# Nanobody design against a Mucilaginibacter Arm DNA-binding domain protein

The binder covers a largely hydrophobic surface formed by β-strands, nearby loops and one side of a helix. This surface belongs to an Arm DNA-binding domain-containing protein from Mucilaginibacter, and the sequence used may be a single domain of it. The binder is a nanobody (VHH) with three binding loops, CDR1 to CDR3. All structures are models, and all effects on binding are predictions made by evaluating them, not measurements.

Target sequence: MKTSQSFGVHFSIKKGREKEDGKTKVYASVTVNKEKVIIALPHFVNAESWDKGRGCVKVRLPEAKESNTYLEQVRFTITTY

Starting nanobody: QVQLQESGGGSVQPGGSLTLSCAASGYTFGIAAMGWFRQAPGKENEGVAAIAIILGFTTYADSVKGRFTISRDNAKDTVYLRMNSLKPEDTAIYYCASSNYYEGPNFEAKYWGQGTQVTVSS

Here is the predicted structure of the unmutated complex.
């Protein structure tokens, strides 16, 4: 039920933190009624492959299926917590 | 506001084991991380172990990896630190800490417990 309070899960990367292979860590932001919790995930993506607007790996890339499936599993876990 | 209460400290011989507990109360929905820091005499405070409360990920300082295990019981809002193969260098005051931001054992703690002494000596 979403009508009486705000809840959101958003995934992001931090630019400038890339390893030598161009990989960077993904963070989950969880917002509940304007309070924010941030969780660094043990998941790395190519920074060049990241879609900031959608909060996922660009969907046409070969690596997107595996990465974005993982992120949706994380979203499900957080949402049902 | 989050309150943290530690227990389980004490004295053991080298090679021994102890388990520390930390119970959280107050507004626990804002907790992303709980973990343990320690401060030995004459040394700076260091992060030992941390757990992402919602997702269950754990991280450890290199000095304790393979010997210490952090775990959680979310129904009780409690985390545990099981310390095995204890060495004299593990002697310190151990502090429970929590934060709304999880990123490794040296996370930026927002709330602290009172500390519990762990002593490892012959």
């Amino acid at each position: 039920m979403k009508t009486s309070q705000s809840f959101g899960v958003h995934f992001s990367i931090k630019k400038g933190r890339e390893k030598e292979d161009g990989k960077t860590k993904v963070y989950a932001s969880v917002t509940v009624n304007k309070e924010k919790v941030i969780i660094a995930l043990p998941h790395f993506v190519n920074a060049e492959s990241w879609d900031k607007g959608r909060g996922c790996v660009k969907v046409r890339l070969p690596e997107a299926k595996e990465s974005n499936t993982y992120l949706e599993q994380v979203r499900f876990t957080i949402t049902t917590y | 506001q989050v309150q943290l209460q530690e227990s389980g400290g004490g004295s053991v011989q080298p090679g021994g084991s102890l388990t520390l507990s930390c119970a959280a109360s107050g507004y626990t929905f804002g907790i992303a991380a709980m973990g343990w820091f320690r401060q030995a005499p004459g040394k700076e405070n260091e992060g030992v172990a941390a757990i992402a409360i919602i997702l269950g990920f754990t991280t450890y300082a290199d000095s304790v990896k393979g010997r210490f295990t952090i775990s959680r019981d979310n129904a009780k809002d409690t985390v545990y630190l099981r310390m095995n193969s204890l060495k004299p260098e593990d002697t310190a005051i151990y502090y429970c800490a929590s934060s709304n931001y999880y990123e490794g054992p040296n996370f930026e703690a927002k709330y602290w417990g009172q500390g519990t002494q762990v002593t490892v000596s012959s």

Numbering runs sequentially along each chain rather than following an antibody scheme. Every edit is in the nanobody. Each trial is built on and compared with the template, meaning the best design so far.

## 1. p.Ile54Val + p.Tyr101Ile

The predicted consequence of p.Ile54Val + p.Tyr101Ile is preserved binding. In CDR2, the shorter Val54 keeps target Ile78 and Tyr81 but no longer reaches Ile39. In CDR3, Ile101 still packs against target Ile38, giving up the tyrosine's hydrogen bond to Lys14 and its contact with target Tyr27. Binder Asn100 picks up target Val37. The lost contacts seem dispensable, or are offset by that gain. The template is unchanged.

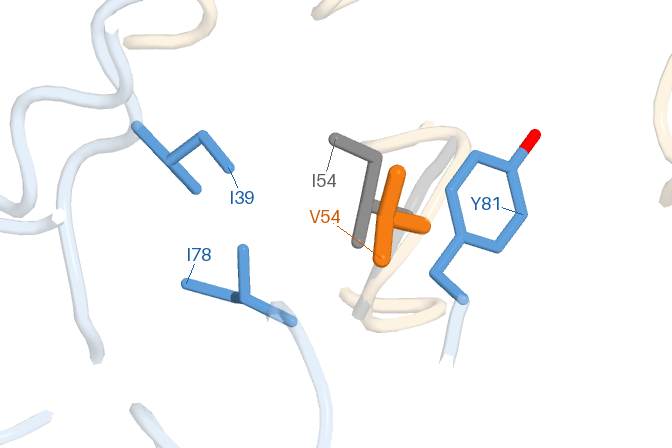
p.Ile54Val beside target Ile39, Ile78 and Tyr81, with the old side chain gray, the new one orange and target residues blue. Here and below, any dashes link polar atoms that lie close in one sampled model; the text follows the consensus of the predictions, so the two can differ.

## 2. p.Phe57Ala

Following p.Phe57Ala, the complex is predicted to be far less stable. Phe57 in CDR2 rests on target Leu41 and Pro42, and with alanine there the model finds no reliable binding arrangement. A methyl group is probably too small to cover this nonpolar patch. The edit is dropped.

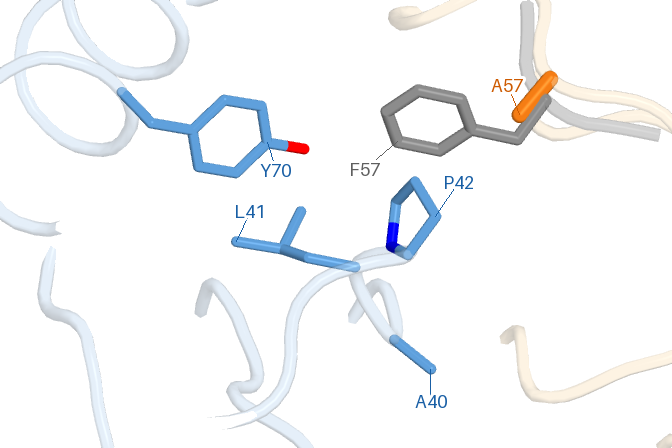
p.Phe57Ala near target Leu41, Pro42 and Tyr70.

## 3. p.Ile53Asn + p.Phe57Asn

What p.Ile53Asn + p.Phe57Asn does, in the prediction, is sharply reduce binding. In the template's CDR2, Ile53 only grazes target Tyr81, while Phe57 covers Leu41 and Pro42. The variant cannot be placed with confidence. A polar amide is plausibly a poor partner for that hydrophobic patch, although either edit could contribute. Neither is kept.

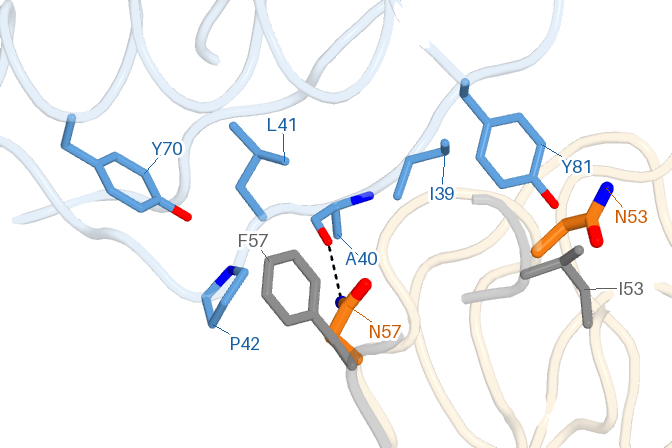
p.Ile53Asn + p.Phe57Asn with target Leu41, Pro42 and Tyr81.

## 4. p.Phe29Leu + p.Glu103Asp

For p.Phe29Leu + p.Glu103Asp, the predicted call is little effect on binding. Position 29 in CDR1 only brushes target Val37 with either residue. In CDR3, Glu103 hydrogen-bonds to target Tyr27 and packs against it and Ala40. The shorter Asp103 keeps the negative charge but touches only Ala40, so the link to the tyrosine appears expendable here. The template stays.

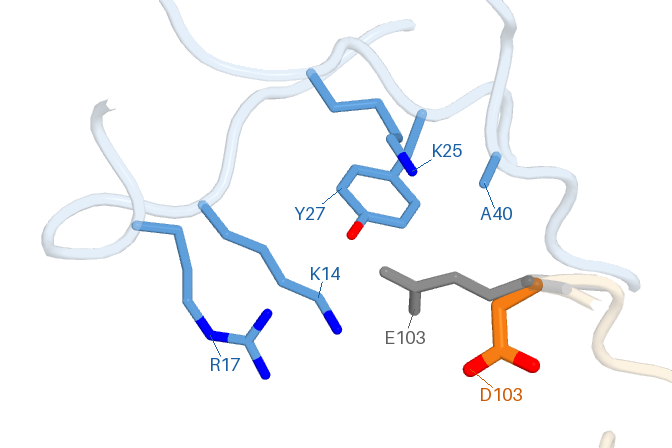
p.Glu103Asp among target Arg17, Lys25, Tyr27 and Ala40.

## 5. p.Asn100Ser + p.Tyr102Arg

In terms of predicted binding, p.Asn100Ser + p.Tyr102Arg is a large step backward from the template. These CDR3 positions pair with a target strand through backbone hydrogen bonds, Asn100 with Ile38 and Tyr102 with Ile38 and Ala40. Asn100 also bonds to the backbone of target Lys36, and the Tyr102 ring lies against target Ile39.

The variant has no dependable pose. Serine may be too short for the Lys36 bond, and arginine would bring a charge next to Ile39, but their effects cannot be separated. Both are discarded.

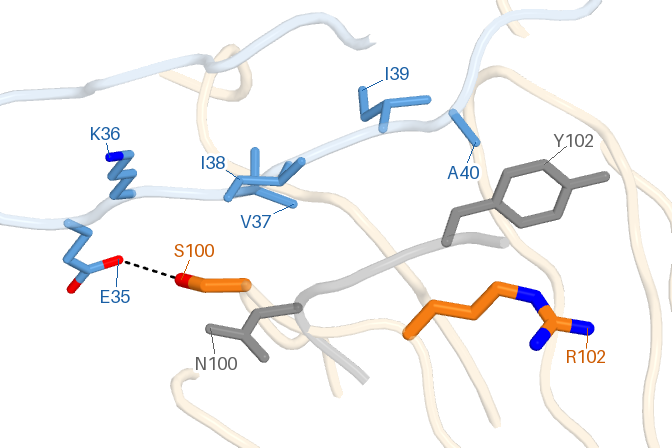
p.Asn100Ser + p.Tyr102Arg along target Lys36, Ile38, Ile39 and Ala40.

## 6. p.Leu55Tyr + p.Tyr101Trp

The expected consequence of p.Leu55Tyr + p.Tyr101Trp is greatly weakened binding. Leu55 in CDR2 nestles between target Ile39 and the helix residues Val74, Thr77 and Ile78, while Tyr101 meets target Lys14, Tyr27 and Ile38. Both replacements are bulkier, so crowding is a reasonable guess, but no convincing complex emerges to show where. The template stands.

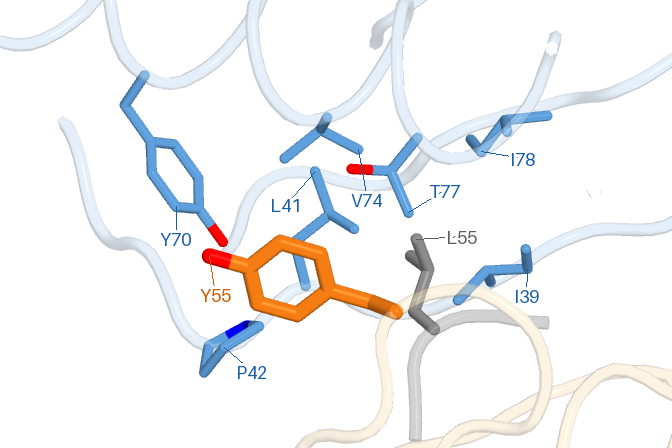
p.Leu55Tyr with target Ile39, Val74, Thr77 and Ile78.

## 7. p.Phe29Tyr + p.Tyr101Phe

Following p.Phe29Tyr + p.Tyr101Phe, the modelled complex is about equally stable. Tyr29 remains at the fringe, just skimming target Val37. Phe101 keeps the ring's packing against target Tyr27 and Ile38, but has no hydroxyl to bond with Lys14. As in trial 1, that hydrogen bond seems to matter little. The edits are not adopted.

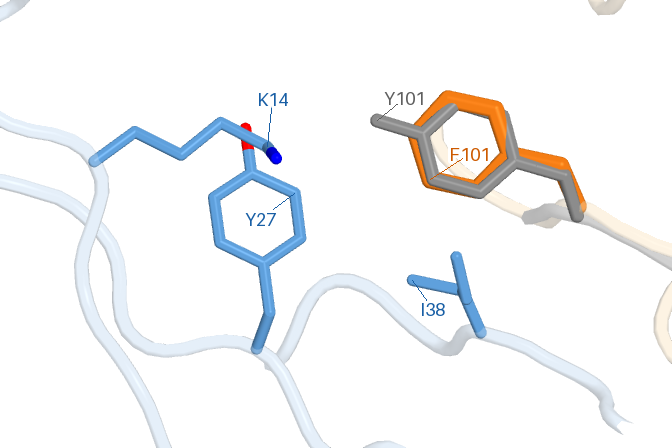
p.Tyr101Phe beside target Lys14, Tyr27 and Ile38.

## 8. p.Tyr27Ser + p.Phe57Trp

What p.Tyr27Ser + p.Phe57Trp is expected to do is reduce binding. The first edit removes a CDR1 ring that leans on target Glu35, and the second puts a larger ring where Phe57 meets target Leu41 and Pro42. The variant's placement is uncertain, so lost packing at one site and excess bulk at the other both remain possible. Neither edit carries forward.

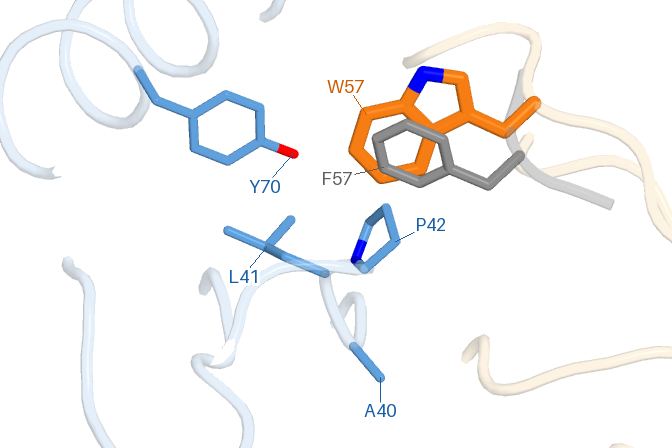
p.Phe57Trp near target Leu41, Pro42 and Tyr70.

## 9. p.Leu55Ile + p.Tyr102Arg

For p.Leu55Ile + p.Tyr102Arg, the predicted call is much reduced binding, and no reliable pose is found. Isoleucine branches closer to the backbone than leucine, which may alter the fit among target Ile39, Val74, Thr77 and Ile78. Arg102 again replaces the ring lying on target Ile39. Its presence here and in trial 5 makes it a suspect, though neither trial isolates it. The template is retained.

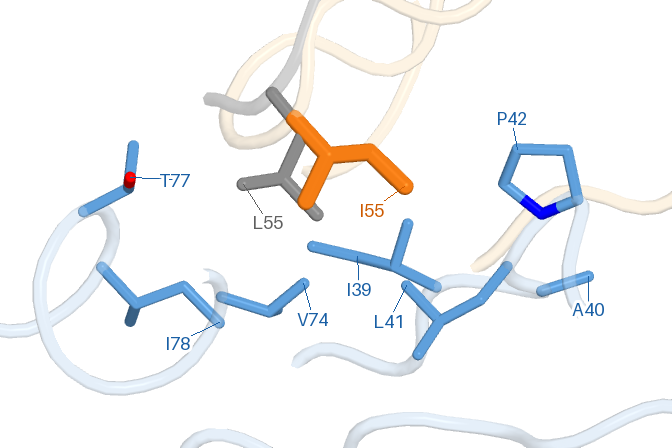
p.Leu55Ile, with the variant laid onto the earlier design's pose, near target Ile39, Val74, Thr77 and Ile78.

## 10. p.Leu55Ile + p.Tyr101Gln

In terms of predicted binding, p.Leu55Ile + p.Tyr101Gln is a step backward. The model again cannot settle on a complex. Gln101 offers a polar amide where tyrosine, phenylalanine and isoleucine all pack against target Ile38, and Ile55 reshapes the side chain facing the target helix. Either could be responsible, and both are dropped.

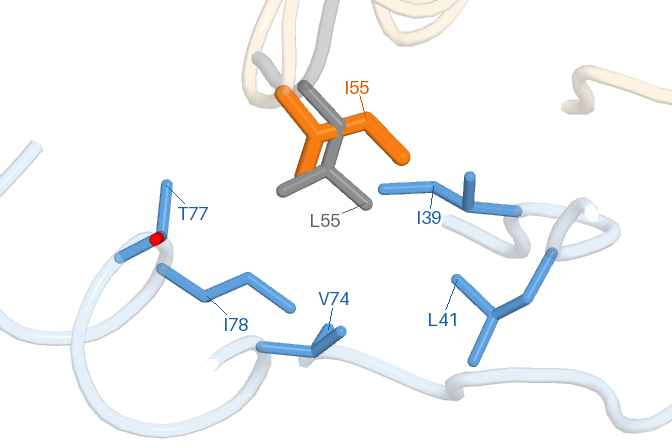
p.Leu55Ile beside target Ile39, Val74, Thr77 and Ile78.

## 11. p.Phe57Met

The computed consequence of p.Phe57Met is roughly preserved binding. Met57 keeps the contact with target Pro42 and loses the one with Leu41. Compared with alanine, this suggests that the site needs some hydrophobic bulk, but not necessarily an aromatic ring. The template keeps Phe57.

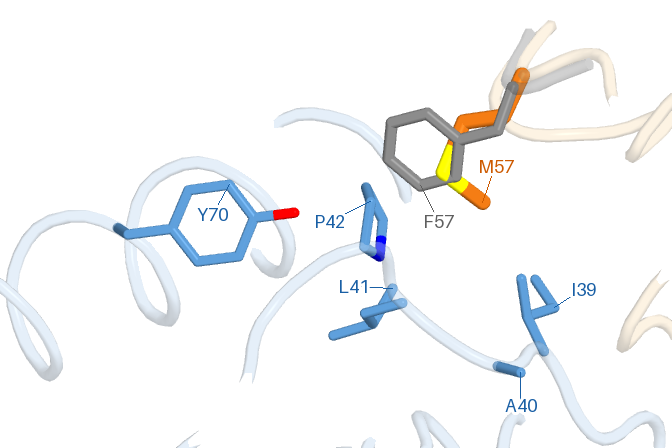
p.Phe57Met near target Leu41 and Pro42.

## 12. p.Thr28Met + p.Phe57Leu

Following p.Thr28Met + p.Phe57Leu, the complex is predicted to be far more stable. Leu57 packs against target Leu41 and Pro42, just as phenylalanine does. Position 28 in CDR1 makes no consistent target contact before or after. Leucine may fit the patch more comfortably, or methionine may influence its loop, but the contacts do not explain the gain or show which edit supplies it. This variant becomes the template.

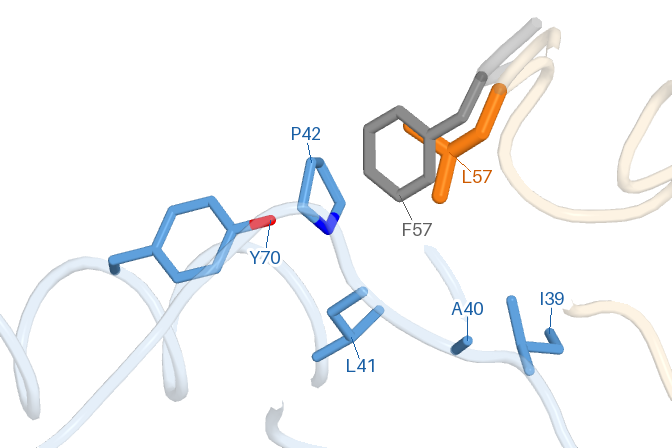
p.Phe57Leu near target Leu41, Pro42 and Tyr70.

## 13. p.Gly30Arg + p.Ala32Ser

What p.Gly30Arg + p.Ala32Ser does, in the prediction, is boost binding. In CDR1, Gly30 only grazes target Val37, whereas Arg30 packs against target Tyr81, an aromatic partner suited to its long chain and flat charged tip. Ser32 largely gives up alanine's contact with Val37.

Other contacts shift too. Binder Met28 now reaches target Val32, and binder Ile31 gains target Val32 and Glu35. Meanwhile, binder Tyr27 leaves target Glu35 and binder Ile54 leaves target Ile39. The benefit may come from CDR1 settling differently, and cannot be assigned to one edit. Both join the template.

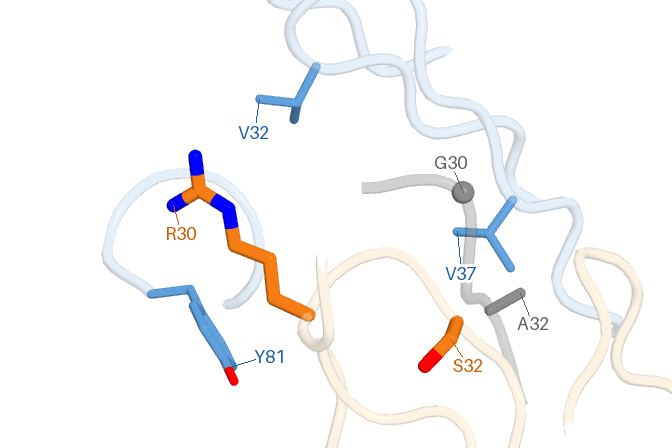
p.Gly30Arg + p.Ala32Ser, with the old binder laid onto the new pose, near target Val32, Val37 and Tyr81.

## 14. p.Tyr102Lys

For p.Tyr102Lys, the predicted call is severely reduced binding. Lys102 keeps the backbone hydrogen bonds to target Ile38 and Ala40 but loses the packing against Ile39. CDR1 loosens as well: Met28 loses target Val32, and Ile31 loses target Lys36 and Val37. This single edit suggests that strand pairing is not enough, and that the tyrosine side chain helps seat the wider interface. Tyr102 stays.

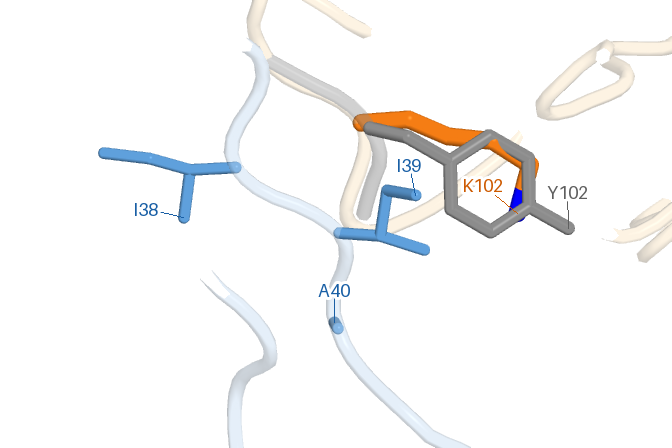
p.Tyr102Lys beside target Ile38, Ile39 and Ala40.

## 15. p.Tyr27Asn + p.Glu103Thr

In terms of expected binding, p.Tyr27Asn + p.Glu103Thr is a large step backward. Binder position 27 has no lasting target contact with either residue. In the current template, Glu103 forms salt bridges with target Arg17 and Lys25, hydrogen-bonds to target Tyr27, and packs against that ring and Ala40. The short, neutral Thr103 retains only a faint touch on Ala40. Binder Met28 also loses target Val32, and Ile31 loses target Glu35 and Lys36.

Since aspartate is tolerated in trial 4, the missing charge is a likely cause, although Asn27 could disturb CDR1. Neither edit is kept.

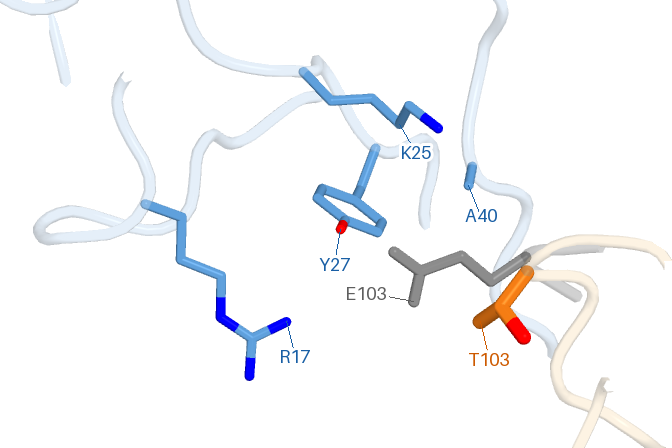
p.Glu103Thr among target Arg17, Lys25, Tyr27 and Ala40.

## 16. p.Tyr102Asp

The predicted consequence of p.Tyr102Asp is greatly weakened binding. As with lysine, the backbone bonds to target Ile38 and Ala40 survive while the Ile39 packing disappears. Binder Met28, Ile31 and the framework residue Asn74 lose target Val32, Lys36 and Tyr81, respectively. Both signs of charge fare badly here, which points to a need for nonpolar cover over Ile39. The template is unchanged.

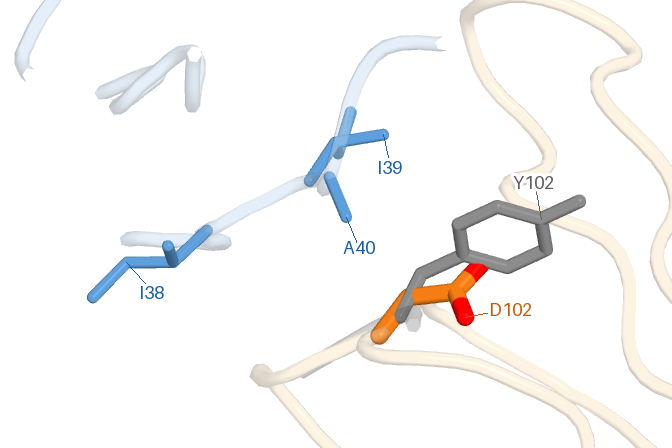
p.Tyr102Asp beside target Ile38, Ile39 and Ala40.

## 17. p.Ile31Leu

Following p.Ile31Leu, the complex is predicted to be more stable. Leu31 in CDR1 keeps isoleucine's contacts with target Val30, Val32, Glu35 and Val37, and drops Lys36. Branching farther from the backbone may let it sit more easily among the valines, though the contacts alone do not account for the gain. The edit enters the template.

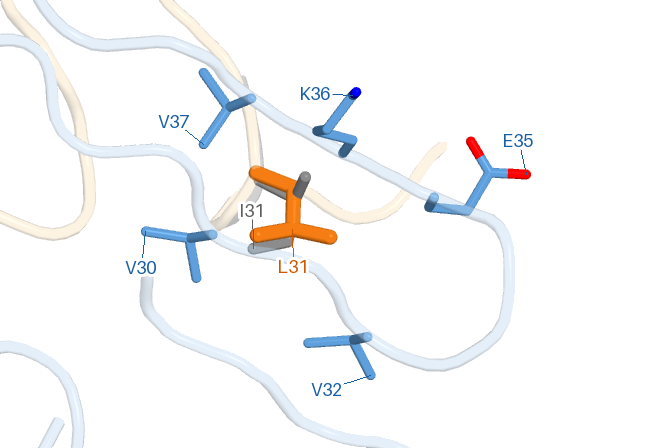
p.Ile31Leu among target Val30, Val32, Glu35, Lys36 and Val37.

## Final design

The best design carries p.Thr28Met + p.Gly30Arg + p.Ile31Leu + p.Ala32Ser + p.Phe57Leu. Its interface is modelled with confidence, and its predicted binding is far better than the starting nanobody's.

Final nanobody: QVQLQESGGGSVQPGGSLTLSCAASGYMFRLSAMGWFRQAPGKENEGVAAIAIILGLTTYADSVKGRFTISRDNAKDTVYLRMNSLKPEDTAIYYCASSNYYEGPNFEAKYWGQGTQVTVSS

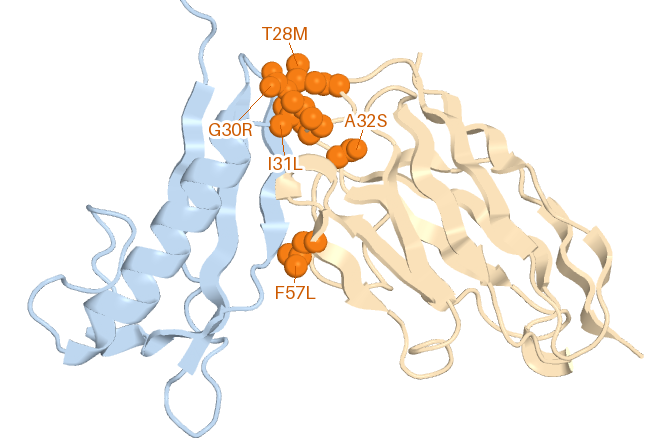
The whole final complex, with the target pale blue, the binder pale orange and side chains that differ from the start as orange spheres.

## What this target wants from a binder

The predictions favor a CDR3 whose backbone, at positions 100 and 102, pairs with target Ile38 and Ala40, with Tyr102 covering target Ile39. Binder position 101 accepts tyrosine, phenylalanine or isoleucine against target Ile38. At binder position 103, an acidic side chain facing target Arg17 and Tyr27 appears preferable.

In CDR2, they favor a medium-sized hydrophobic residue at position 57 over target Pro42, with leucine in the best design. Isoleucine or valine at 54 serves target Ile78 and Tyr81. Leu55 is worth keeping between target Ile39 and the helix, although its replacements are only tested alongside other edits.

In CDR1, they favor Leu31 among target Val30, Val32 and Val37. Met28 on target Val32 and Arg30 on target Tyr81 also belong to the best design, though neither is tested alone.

The clearest things to avoid are a charge at binder position 102 and a side chain as small as alanine at 57. Paired edits also suggest caution with polar residues at 57 or 101, larger rings at 55, 57 or 101, and loss of the negative charge at 103.